Interviewer: The target is a DUF2383 domain-containing protein from Pseudoalteromonas: MQRSEKITDIIKVLKGGIDFYSDAKDNIDSNDVRTVFQNMIDEKHKAVTDLQPFAIEEQGEIETGSDTLVDVRKTYTKVMSAIKSNEEHTYIKHLEEVEDKVLEEFDDALEESQPPQCAQVLSQLRERMQICHDKMKALQEATS

The starting design is a 70-residue minibinder: NSREETIRRYIAIFRRLLAILEAELARLEEEGESADGEEDEQGYTRSTLIFMLKMGIRMLERMLAEAQAQ

Where do they meet?

Designer: The binder's first helix lies against target V72, Y76, V79 and I83. Its second spans target F20, Y91 and H94, and the acidic loop between them reaches target R73. Every structure and effect here is computed rather than measured. Each round mutates the template, meaning the best binder so far.

Interviewer: How do M52->L, M55->I and G56->Q together alter recognition of the target?

Designer: Predicted recognition worsens. Both methionines in the template's second helix touch target F20, and G56 grazes target H94. The variant has no reliable placement. Branched or larger side chains may fit poorly here, but I can't single one out.

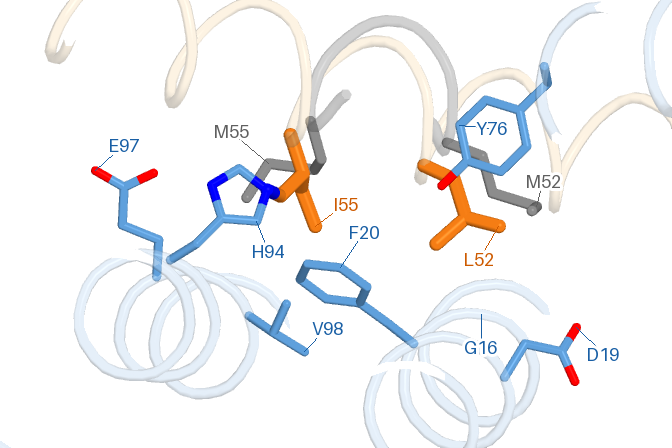
M52->L and M55->I near target F20, Y76 and H94, with old side chains gray, new ones orange and target residues blue. The close-ups each come from a single predicted structure, whose polar contacts are dashed; the discussion ignores those that don't recur across predictions.

Interviewer: Briefly: R3->A, M59->Q, E66->N and binding?

Designer: They impair predicted binding severely. Binder R3 hydrogen-bonds to the backbone of target K84, E66 hydrogen-bonds to target T90, and M59 rests against target M80, Y91 and H94. A polar glutamine may suit that largely hydrophobic patch badly, though the variant's pose is too uncertain to tell.

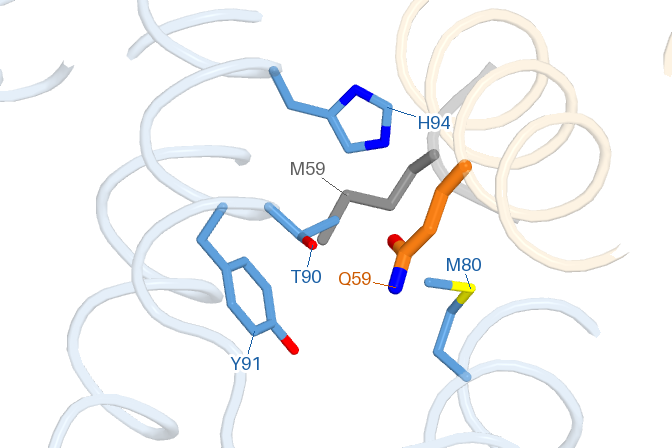
M59->Q with target M80, T90, Y91 and H94.

Interviewer: Does the binder bind better with M55->Y?

Designer: No, it is predicted to bind worse. Methionine fits among target F20, H94, E97 and V98, while tyrosine yields no dependable pose. Its rigid, hydroxyl-tipped ring may be harder to accommodate.

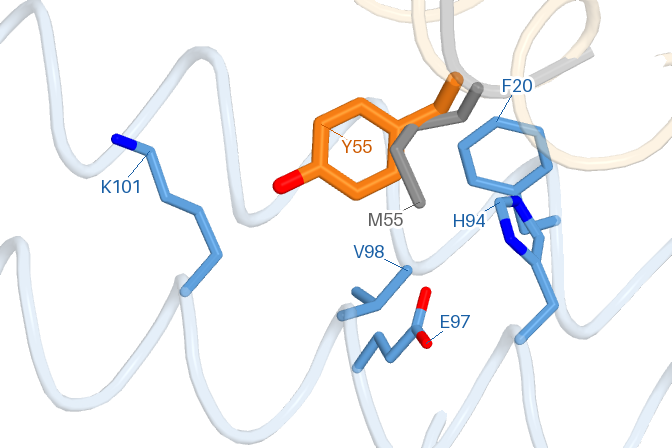
M55->Y with target F20, H94, E97 and V98.

Interviewer: Are S47->T, L49->I and R62->V favourable or unfavourable?

Designer: Very unfavourable, by prediction. Binder S47 skims target K12, L49 meets target L69, V72 and R73, and R62 forms a salt bridge with target E97. The variant cannot be placed with confidence. All three replacements branch at the beta carbon, which could unsettle the second helix.

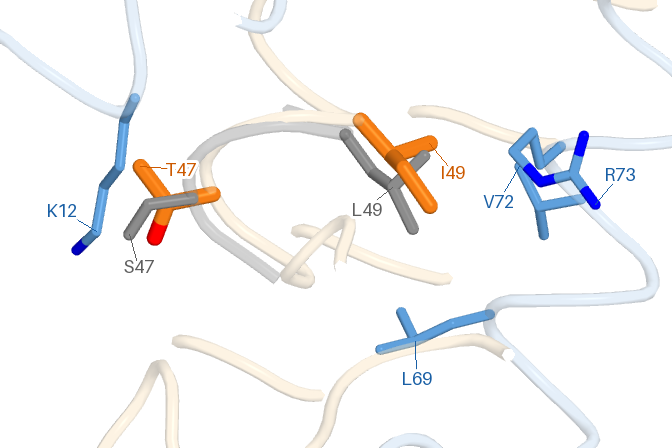
L49->I and S47->T with target K12, L69, V72 and R73.

Interviewer: Is the M59->V variant a weaker or stronger partner?

Designer: Weaker, the prediction suggests, and its pose is uncertain. Valine is hydrophobic but short, so it may not reach into the patch formed by target M80, Y91 and H94.

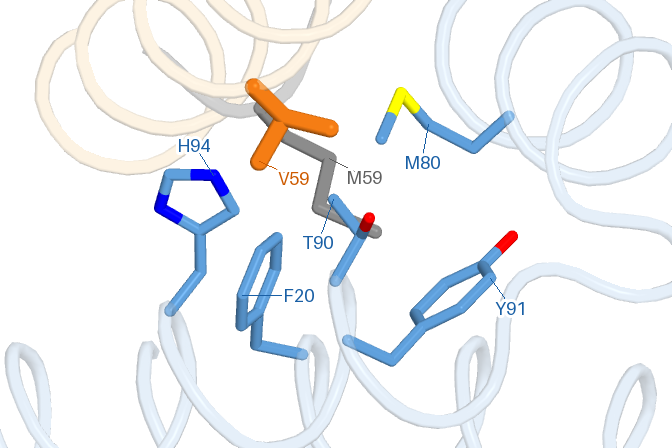
M59->V with target M80, Y91 and H94.

Interviewer: What do Q42->S and L49->F do to recognition?

Designer: Predicted recognition is essentially unchanged. In the loop, serine loses glutamine's hydrogen bond to target R73. Phenylalanine keeps leucine's contacts with target L69, V72 and R73, so there seems to be room for a ring. The template stays.

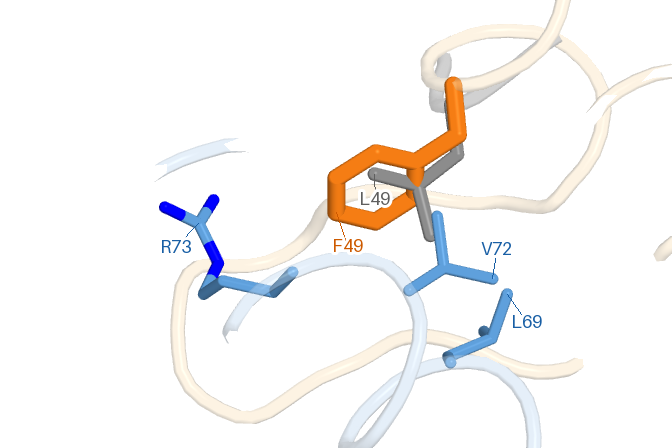
L49->F with target L69, V72 and R73.

Interviewer: Briefly: F14->Y and binding?

Designer: No real effect is predicted. This first-helix ring still sits against target Y76, V79 and M80. The new hydroxyl hydrogen-bonds to the backbone of target Y76, perhaps just repaying the cost of shedding water. F14 stays.

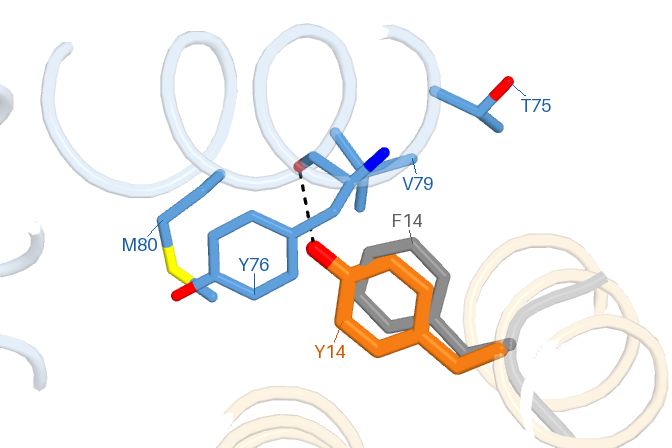
F14->Y with target Y76, V79 and M80.

Interviewer: Is binding better with F14->K, E24->Q and E39->K?

Designer: No, it is expected to be far worse, and no trustworthy pose emerges. Binder E24 only brushes target T68, and E39 pairs its backbone with target E63 and G65. I suspect the charge replacing F14 in a hydrophobic patch, but that mutation isn't isolated.

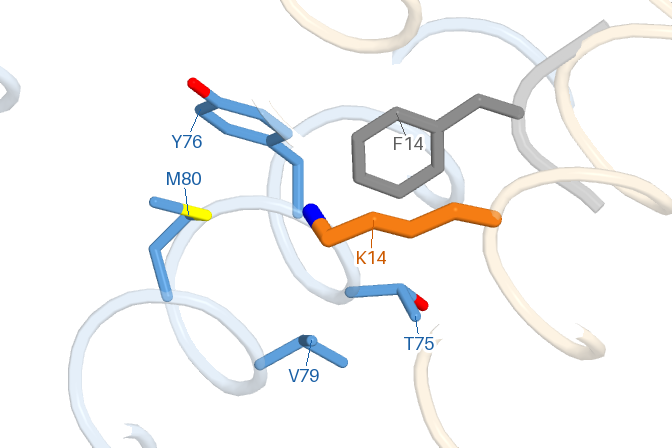
F14->K with target Y76, V79 and M80.

Interviewer: Are Y10->F and L17->N favourable or unfavourable?

Designer: Favourable in the prediction, and this becomes the template. Both lie in the first helix. F10 keeps target V79 and I83 and also touches target T49, Q52 and P53. N17 keeps target V72 but loses T75. Dropping the hydroxyl may suit the hydrophobic surface, though either mutation could be responsible.

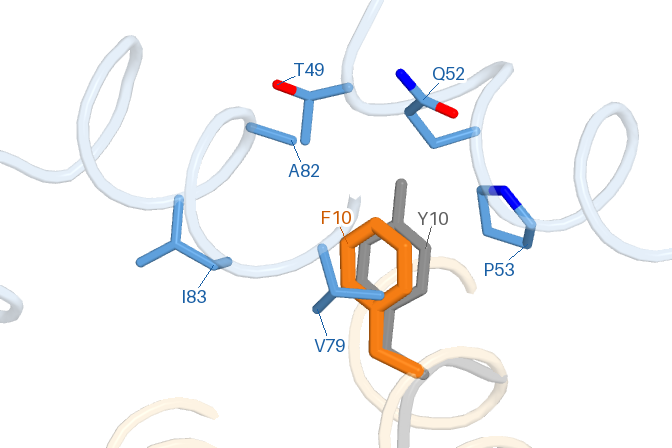
Y10->F with target V79, A82 and I83, the earlier binder overlaid on the variant's pose.

Interviewer: Does L60->I make a weaker or stronger partner?

Designer: Much weaker, as modelled. Leucine lies against target I83, whereas the isoleucine variant has no convincing pose. The two are the same size, so branching next to the backbone may disturb the helix or its packing.

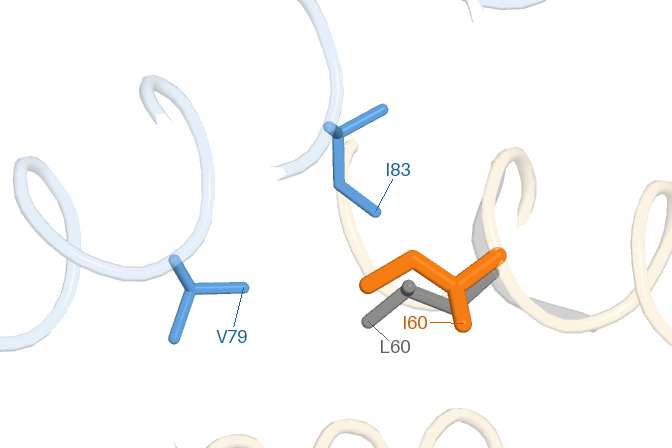
L60->I with target V79 and I83, the variant overlaid on the earlier design's pose.

Interviewer: How does R62->D alter recognition?

Designer: Predicted recognition improves, and D62 is carried forward. Arginine bridges to target E97 but lies against the positive target K93. Aspartate instead forms a salt bridge with K93 and a hydrogen bond with target H94, apparently a better charge match.

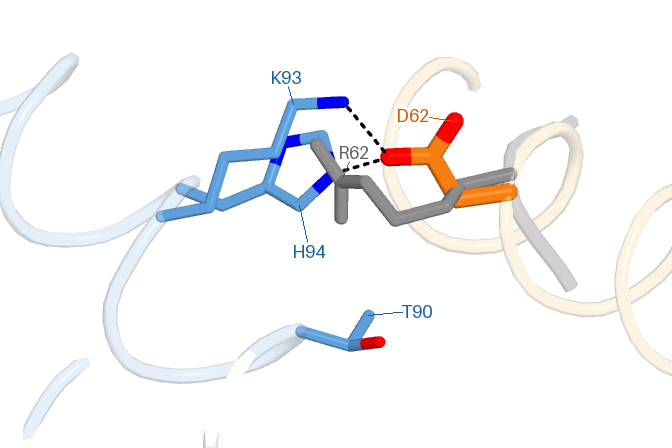
R62->D with target T90, K93 and H94, the earlier binder overlaid on the variant's pose.

Interviewer: Briefly: S34->D and binding?

Designer: It impairs predicted binding. This loop serine has no lasting target contact, and aspartate hardly reaches target Q59. The contacts don't explain the loss.

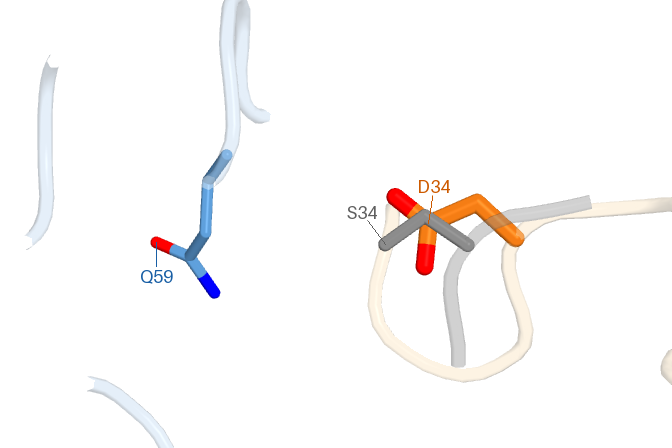
S34->D with target Q59.

Interviewer: Does the binder bind better with G37->A, E39->K and M59->L?

Designer: Yes, it is predicted to, and all three enter the template. Loop positions 37 and 39 give up their backbone hydrogen bonds to target E63. K39 now touches target G60, and binder E38 gains a hydrogen bond to target S66. L59 keeps only target H94. Lysine may suit this acidic target loop, but the credit can't be divided.

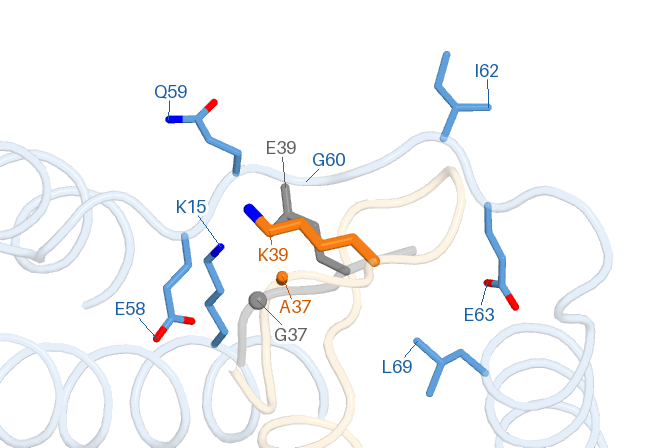
E39->K and G37->A with target E58, Q59, G60 and E63.

Interviewer: Are F10->Y and G56->A favourable or unfavourable?

Designer: Neither; the prediction looks neutral, so the template stays. Tyrosine keeps target V79 and I83 but loses A82, while alanine adds contact with target Y76 and M80. The two effects might cancel, or both be small.

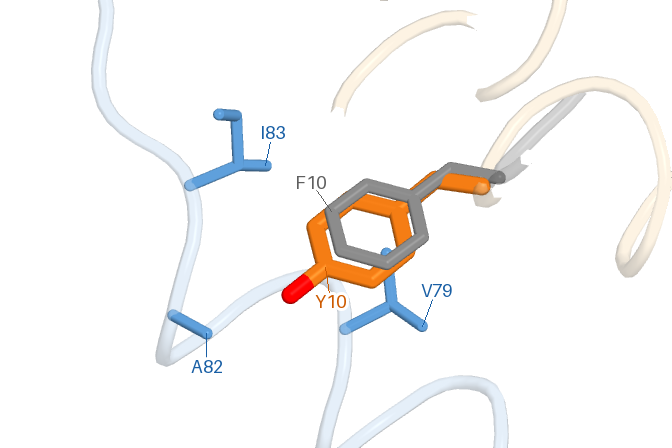
F10->Y with target V79, A82 and I83.

Interviewer: Is the D62->R variant a weaker or stronger partner?

Designer: Far weaker, by prediction. Arginine regains target E97, but binder R58 loses its own bridge to that residue. The attraction to target K93 becomes a meeting of like charges, which supports the case for an acid here.

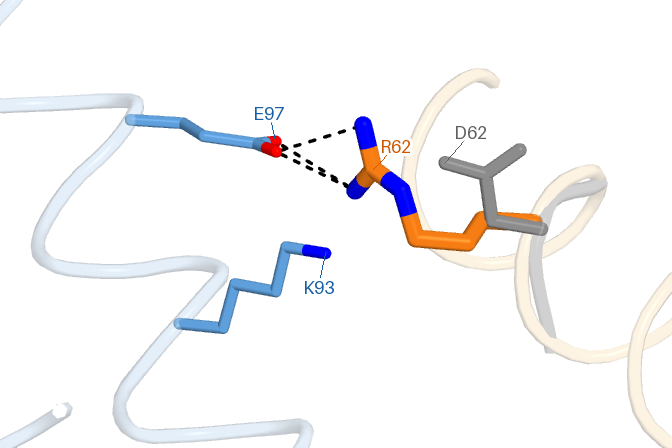
D62->R with target K93 and E97, the earlier binder overlaid on the variant's pose.

Interviewer: How do Q42->T, L49->M and M55->F alter recognition?

Designer: Predicted recognition barely changes. T42 still touches target R73, M49 trades target V72 for Y76, and F55 adds target H94 and V98 to F20. Binder E38 loses target S66 and L69, possibly offsetting any gain. None is kept.

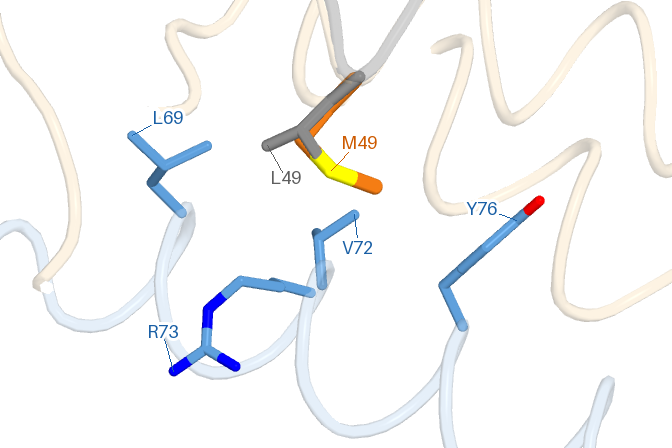
L49->M with target L69, V72, R73 and Y76.

Interviewer: Briefly: E38->D, D40->E, M55->H and binding?

Designer: They impair predicted binding. Both loop acids lose hold of the target, including the hydrogen bond to its S66 and the salt bridge to its R73. H55 touches the same target residues as F55 did. Side-chain length in the loop may therefore matter, although histidine's polarity could contribute.

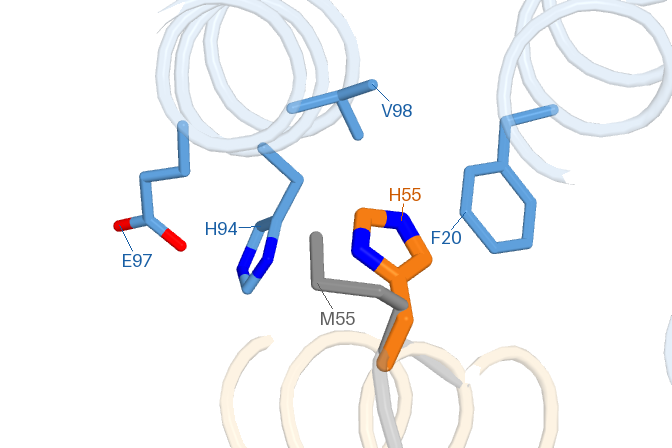
M55->H with target F20, H94, E97 and V98.

Interviewer: Which design is best overall?

Designer: The one carrying Y10->F, L17->N, G37->A, E39->K, M59->L and R62->D: NSREETIRRFIAIFRRNLAILEAELARLEEEGESADAEKDEQGYTRSTLIFMLKMGIRLLEDMLAEAQAQ

It is predicted to bind far better than the starting design, with a confidently modelled interface.

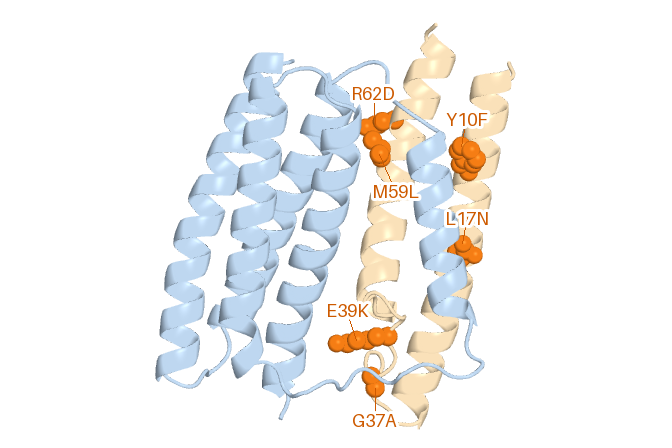
The final complex, with the target pale blue, the binder pale orange and side chains that differ from the start as orange spheres.

Interviewer: What does this target want from a binder?

Designer: The predictions favour aromatic rings at binder positions 10 and 14, covering target Y76, V79 and I83. They favour hydrophobic side chains along the second helix: leucine, phenylalanine or methionine at 49, methionine or possibly phenylalanine at 55 against target F20, leucine or methionine at 59, and leucine at 60.

Around that core, they favour aspartate at binder position 62, facing target K93 and H94, and keeping binder E38 by target S66 and binder D40 and E41 by target R73.

They argue against arginine at 62, tyrosine at 55, valine at 59, isoleucine at 60 and aspartate at 34. Lysine at 14 and altered lengths for the loop acids also look risky, though those appear only alongside other mutations.